The starting design is a helical minibinder of 94 residues, modelled against a DUF4440 domain-containing protein from Brevundimonas.

The target's sequence: MSLAALTAVALLAAPPELQAAPFPTPPQALPAPATAGQCRPDPASAETPEALARRFHDIAFQQDIEAMAALLAPGAVLLNAHDDFRMSDTDFLSLLGVGRAGRTEIVQTLTSGAAAVLRERTATGGEILLVVQTDGGCVTGVTSFYD

The starting binder's sequence: SKANKQMREFVRIVKKIKRNPDSPPTAEDVPELFEIMKSLLPDKAKKTTPEINELKRRAEEIIQKAKTDPGGLKEALELAVRLFFFLFFPFDIQ

The predicted pose of the binder on its target:
């Protein structure tokens, strides 16, 4: 047996035994809506970062969970910069399934490379900045700033 | 990091409630979410703006109604998540 054969056996002896659980879990009682980002980045995509950011904005207000999951890449990070708090795509979609984001007016957009910045204003004059990072037609990150 | 723990606890409780779709939120679960929301208001950005005060007033009203009418607990849960999104993405409240 060559050393390569022993290495292959060692890799097989440590399979991904963390397949969800060591014990079978019972089926979930409710059918899960879209629970994770499903957007696969495509280098040939012609979608601009600004278009993707505007879709994120609209979809979050509409509480359209399936559209949001189709927009987010798997593992997208949503960050509140003020509190240095990170949510995963799965956490964000779970919350969006319960309640919607509020509506704002986009008053300015900027782009830089694969990112877009939305400057947004509330009805009472509050200001928000959203930095939306994109890759291949998918949203990969959203960072919020507010005053 | 204290805010991080509280935001994660909020998310955990919402996800726990969602795992039981045929059971409405209890009168205990929703007030716990609002207590977490109260403690999440940061001192540096602590605003007594009309929007935050109105949301607090509406939340208290809905919680009181839910004590005598369980149908209001779903609306209170939705408001709690909208308050969470307000802190996370300070959007307009409607």
């Amino acid at each position: 047996m060559s050393l390569a054969a022993l290495t292959a056996v060692a890799l097989l002896a440590a399979p991904p035994e963390l397949q969800a659980a060591p014990f079978p879990t019972p089926p979930q009682a409710l059918p899960a809506p879209a629970t994770a980002g499903q957007c696969r980045p495509d280098p040939a995509s012609a979608e601009t970062p600004e278009a993707l950011a505007r879709r994120f904005h609209d979809i979050a207000f509409q509480q359209d969970i399936e559209a949001m999951a189709a927009l987010l890449a798997p593992g997208a990070v949503l960050l509140n910069a003020h509190d240095d708090f990170r949510m995963s795509d799965t956490d964000f979609l779970s919350l969006l399934g319960v309640g919607r984001a509020g509506r704002t007016e986009i008053v300015q957009t900027l782009t830089s490379g694969a990112a877009a910045v939305l400057r947004e204003r509330t009805a009472t004059g509050g200001e928000i900045l959203l930095v939306v990072q994109t890759d291949g037609g998918c949203v990969t990150g959203v960072t919020s700033f507010y005053d | 990091s204290k805010a991080n723990k509280q935001m994660r606890e909020f998310v955990r409780i919402v996800k726990k409630i969602k795992r039981n779709p045929d059971s409405p939120p209890t009168a205990e679960d929703v007030p716990e979410l609002f207590e977490i929301m109260k403690s999440l208001l940061p001192d540096k950005a602590k605003k007594t703006t009309p929007e935050i005060n109105e949301l607090k007033r509406r939340a208290e009203e809905i919680i009181q109604k839910a004590k005598t009418d369980p149908g209001g607990l779903k609306e209170a849960l939705e408001l709690a998540v909208r308050l969470f999104f307000f802190l996370f993405f300070p959007f307009d409240i409607q």

The binder's first helix lies along target D83, F85, D91, S94 and L95. Its fourth helix sets F84, F85, F88 and F89 against a largely hydrophobic surface that includes target L78, M87, F92, L95 and L130, and its tail continues toward target G102, A123 and I128. Every structure and outcome here is computed, with no measurement of affinity behind it.

What does K18E/R82Y do to this binder? It brings a large predicted loss. Binder K18 hydrogen-bonds to the backbone of target S94 and rests against V98, while binder R82 sits near the like charge of target R100. The mutant cannot be placed reliably. Glutamate cannot donate lysine's hydrogen bond, which may outweigh any relief of repulsion, but either swap could be responsible.

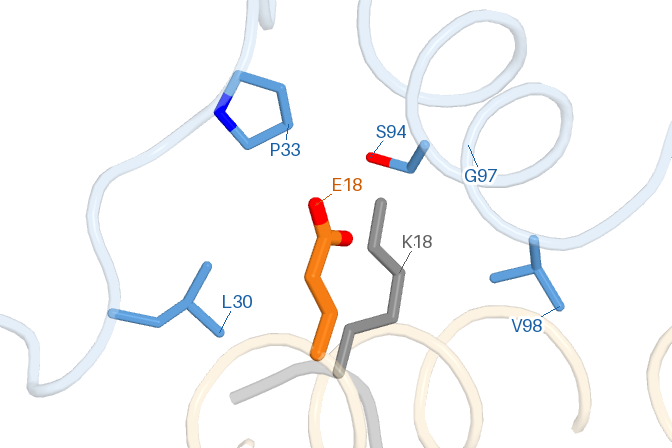
K18E overlaid on the earlier pose, with the old side chain gray, the new one orange, and target residues including S94, G97 and V98 blue. Each close-up shows one of several predicted models, with close polar atoms joined by dashes; the text follows the consensus of the predictions, so the two can differ.

What about adding a single hydroxyl, with F84Y? The predicted loss is large. Binder F84 nestles against target F85, M87 and L95, and with tyrosine no dependable pose emerges. This nonpolar patch probably offers the hydroxyl neither room nor a hydrogen-bonding partner.

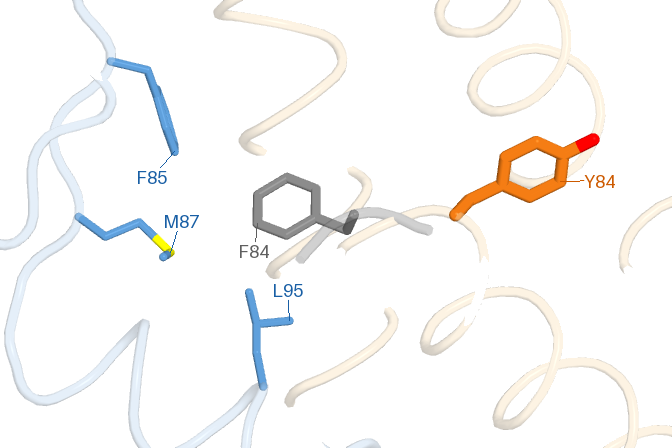
F84Y laid onto the earlier pose, beside target F85, M87 and L95.

How does F84I/F88W fare? Predicted binding falls steeply. Besides the contacts of binder F84, this puts at stake those of binder F88, which touches target L79, N80, F85 and M87 and makes a backbone hydrogen bond to S144. The mutant's placement is uncertain. Both new residues are hydrophobic, so shape may be the trouble, though we cannot say at which position.

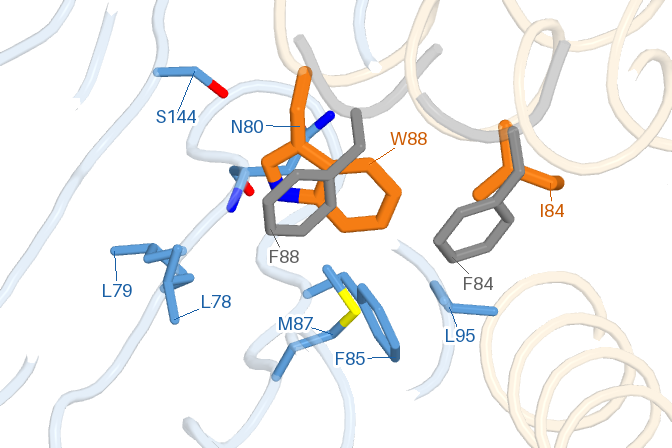
F84I/F88W superimposed on the earlier pose, among target L79, N80, F85, M87 and L95.

And if we make V11Y/E51S? The result is a large predicted loss. Binder V11 lies against target D91 and binder E51 against target T124, but the mutant settles into no trustworthy arrangement. A tyrosine ring may not fit where the compact valine sits, although its effect is not separated from the serine's.

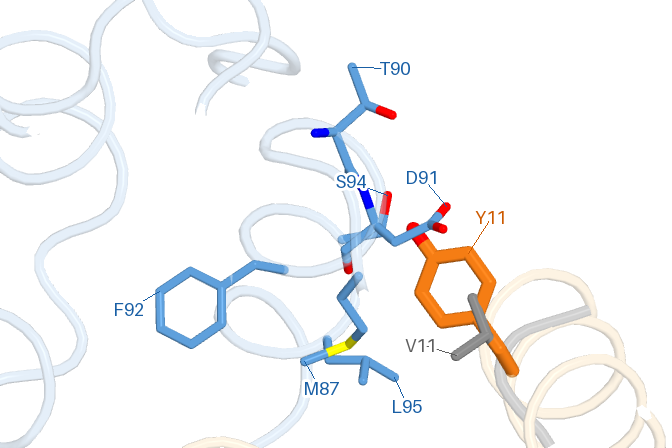
V11Y on the earlier pose, near target M87, D91, S94 and L95.

What happens with R8W alone? Predicted binding drops sharply. Binder R8 only grazes target F85, yet with tryptophan the complex is no longer modelled with confidence. The added ring or the missing charge might matter, but so light a contact does not explain the result.

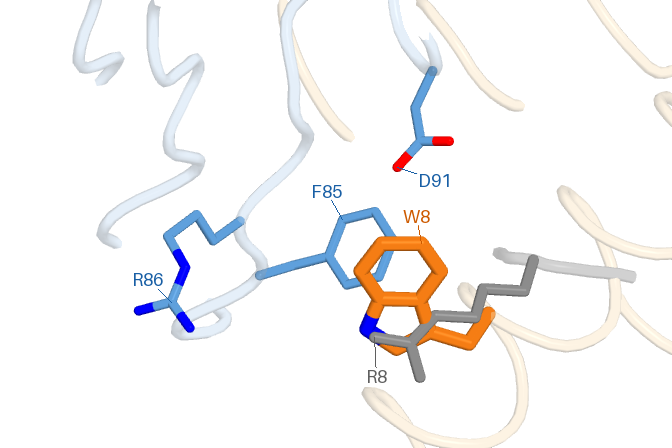
R8W with target F85, R86 and D91.

Where does K15H take us? It leads to a large predicted loss. Binder K15 forms a salt bridge with target D91 and leans on S94, whereas the mutant has no reliable pose. Histidine is shorter and mostly uncharged at neutral pH, so it plausibly cannot maintain that bridge.

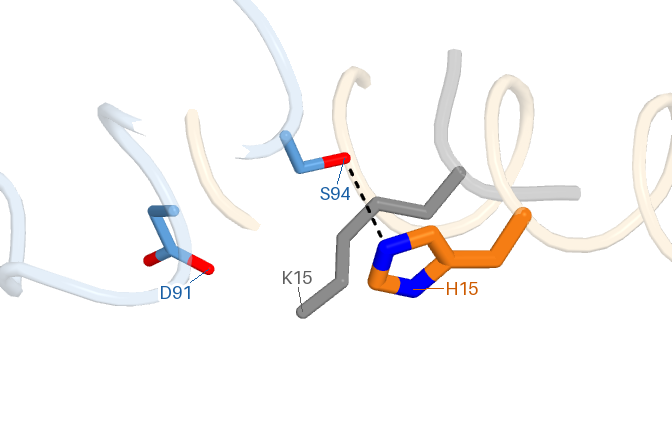
K15H next to target D91 and S94.

What should we expect of N20I, in a binder loop? The predicted loss is large. Binder N20 has no lasting contact with the target, yet the mutant's position becomes uncertain, and the interface offers no explanation. Perhaps the loop needs asparagine, or the starting pose is easily upset, which is a reason to read the earlier losses cautiously.

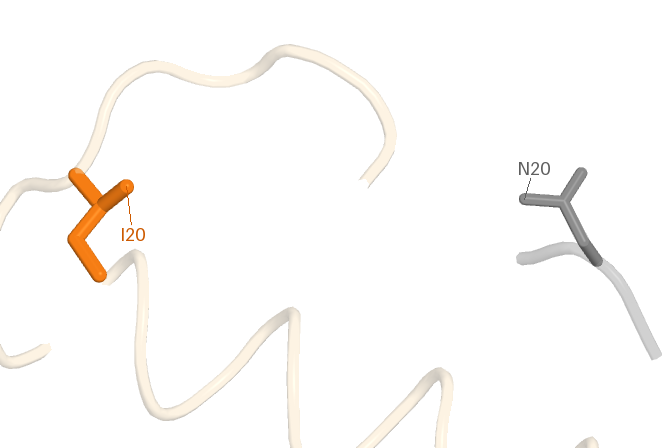
N20I placed on the earlier pose, with no target residue near enough to draw.

How do the paired swaps R8E/L87A turn out? They give a heavy predicted loss. Binder R8 brushes target F85, and binder L87 hydrogen-bonds through its backbone to target N80. No convincing pose remains. Alanine keeps the backbone groups, so the cause may be leucine's missing bulk or the charge reversal near the target's aspartates. With every mutant so far set aside, the starting design still stands.

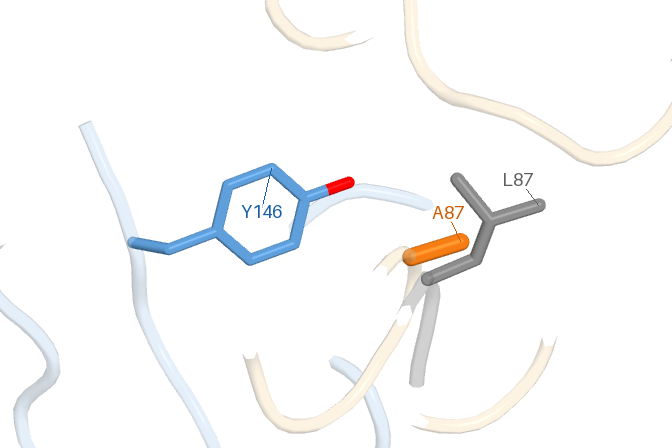
L87A overlaid on the earlier pose, with target Y146.

What comes of G71S, in the fourth helix? It yields a predicted gain and becomes the best design so far. Neither glycine nor serine steadily touches the target here. Elsewhere, binder T49 replaces E51 against target T124, and binder N4 stops resting on target F85. These small changes hardly account for the gain. Serine is less flexible than glycine and may steady the helix that carries the phenylalanines.

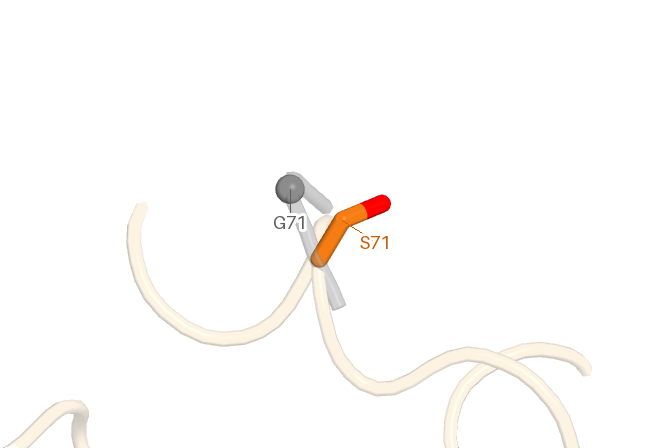
G71S, with no target residue close enough to show.

With S71 in place, what does F85L/F91W do? We get a predicted loss. Binder F85 spans target F92, L95, L96 and G99 through A101, while leucine keeps only F92 and L95. At binder position 91, tryptophan adds target A60 and A101 to the existing G102 contact, and binder T49 meanwhile leaves target T124. The smaller leucine may give up more than the larger ring recovers, though the swaps are not tested apart.

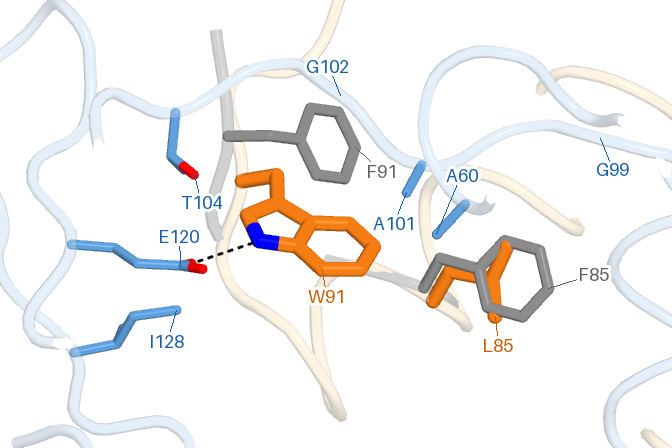
F85L/F91W amid target A60, G99, A101 and G102.

How does L77F/F91M compare with the best design so far? It suffers a large predicted loss. Binder F77 still meets target V98, and M91 touches A101 in place of G102, but the whole pose shifts. Binder R8 gains a salt bridge to target D91 and K18 a hydrogen bond to the backbone of target L96. In exchange, binder N4, M7 and R8 lose their respective contacts with target D84, D83 and F85. New polar bonds apparently do not make up for displacing the first helix, whichever swap moves it.

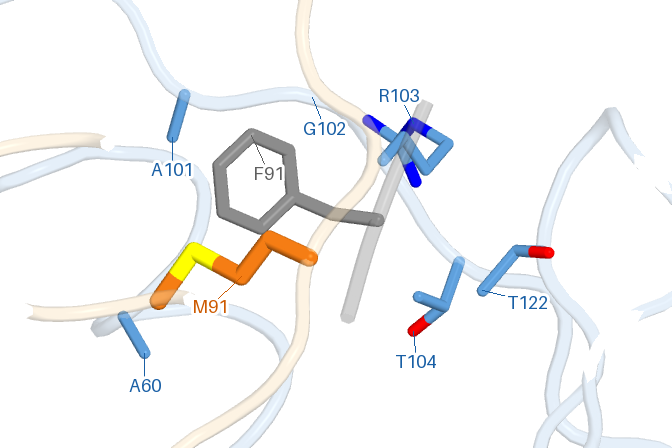
F91M near target A101, G102, R103 and T104.

What is the effect of S23G/P90Q? This mutant earns a predicted gain, and both swaps join S71 in the best design so far. Binder position 23 stays clear of the target, and Q90 lies against target I128 and Y146 just as proline does. Their surroundings change more: binder F88 gains a backbone hydrogen bond to target N80, and binder F91 now reaches target H57 and L130, although binder T49 lets go of T124. Removing proline's rigid ring may let the tail seat itself better, but G23 could also contribute.

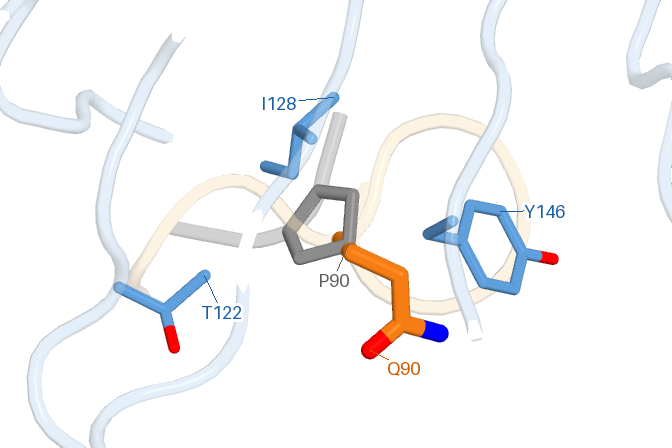
P90Q alongside target T122, I128 and Y146.

On that background, what happens with F91G? The outcome is a predicted loss. Binder F91 fits among target H57, G102, R103, T104, I128 and L130, while glycine merely skims G102 through T104 and T122. Next door, binder D92 picks up target R103 but loses T122 and its hydrogen bond to the backbone of A123. As a lone swap, this suggests that the ring both fills a pocket and helps position the tail.

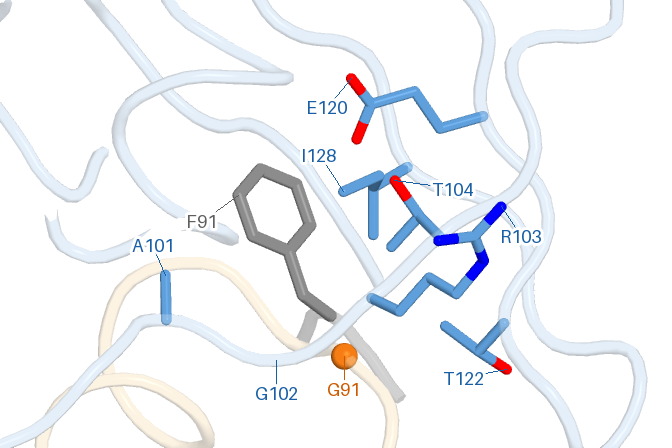
F91G with target G102, R103, T104, T122 and I128.

What do we get from K15I/D29E? Predicted binding declines steeply, and no secure pose is found. Binder D29 has no regular contact with the target, whereas isoleucine cannot form binder K15's salt bridge to target D91. Together with K15H, this points to a need for the positive charge, though D29E cannot be excluded as a cause.

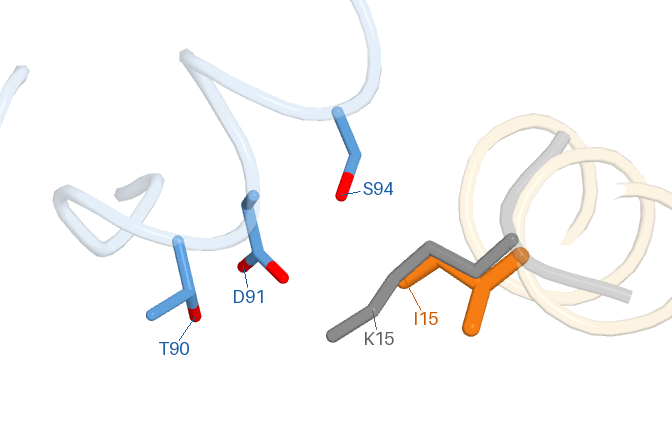
K15I superimposed on the earlier pose, near target T90, D91 and S94.

And what of trimming a side chain with V11A? It produces a large predicted loss. Binder V11 by now touches target F85, M87 and D91, and the alanine mutant cannot be docked with confidence. Alanine suits helices well, so lost packing is the likelier cause. Since the mutant containing V11Y also loses, this spot may call for something close to valine's size.

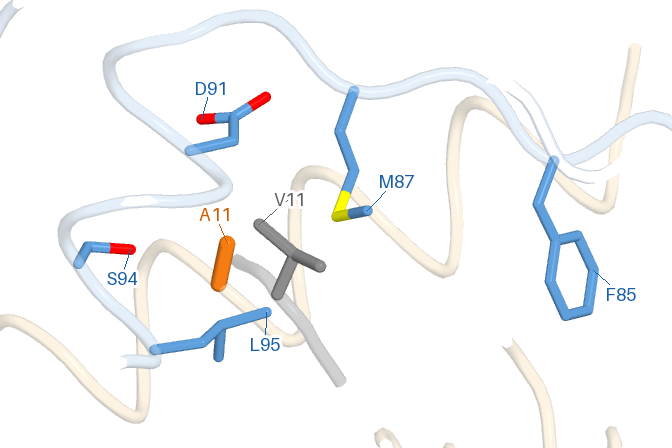
V11A facing target F85, M87, D91 and L95.

The best design overall therefore carries S23G/G71S/P90Q, with a confidently modelled interface and a large predicted gain over the start.

Its sequence: SKANKQMREFVRIVKKIKRNPDGPPTAEDVPELFEIMKSLLPDKAKKTTPEINELKRRAEEIIQKAKTDPSGLKEALELAVRLFFFLFFQFDIQ

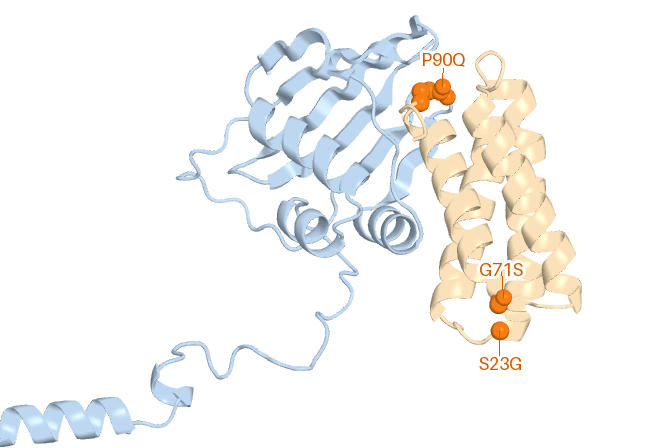
The final complex, with the target pale blue, the binder pale orange and the side chains that differ from the start as orange spheres.

What, then, does this target want from a binder? The predictions favor a run of phenylalanines across its hydrophobic surface: binder F84 on target M87 and L95, F85 from target F92 to A101, F88 along target L78 through N80, F89 on target F56, F92 and L130, and F91 between target H57, T104 and I128. Single swaps support F84 and F91, the evidence for F85 and F88 comes from pairs, and F89 is untested.

On the binder's first helix, they favor a compact hydrophobic side chain at 11 and a long positive one at 15, facing target D91. Less certainly, they favor keeping binder R8 and the hydrogen bond from K18 to target S94. They also favor serine at binder position 71 and, as a pair, glycine at 23 and glutamine at 90, perhaps because these help present the contacting residues.

The changes they disfavor are a hydroxyl on binder F84, removal of the ring at 91 or the charge at 15, and shrinking V11. Nor do they support treating residues outside the interface as free to change, since N20I brings a large predicted loss from a position with no steady target contact.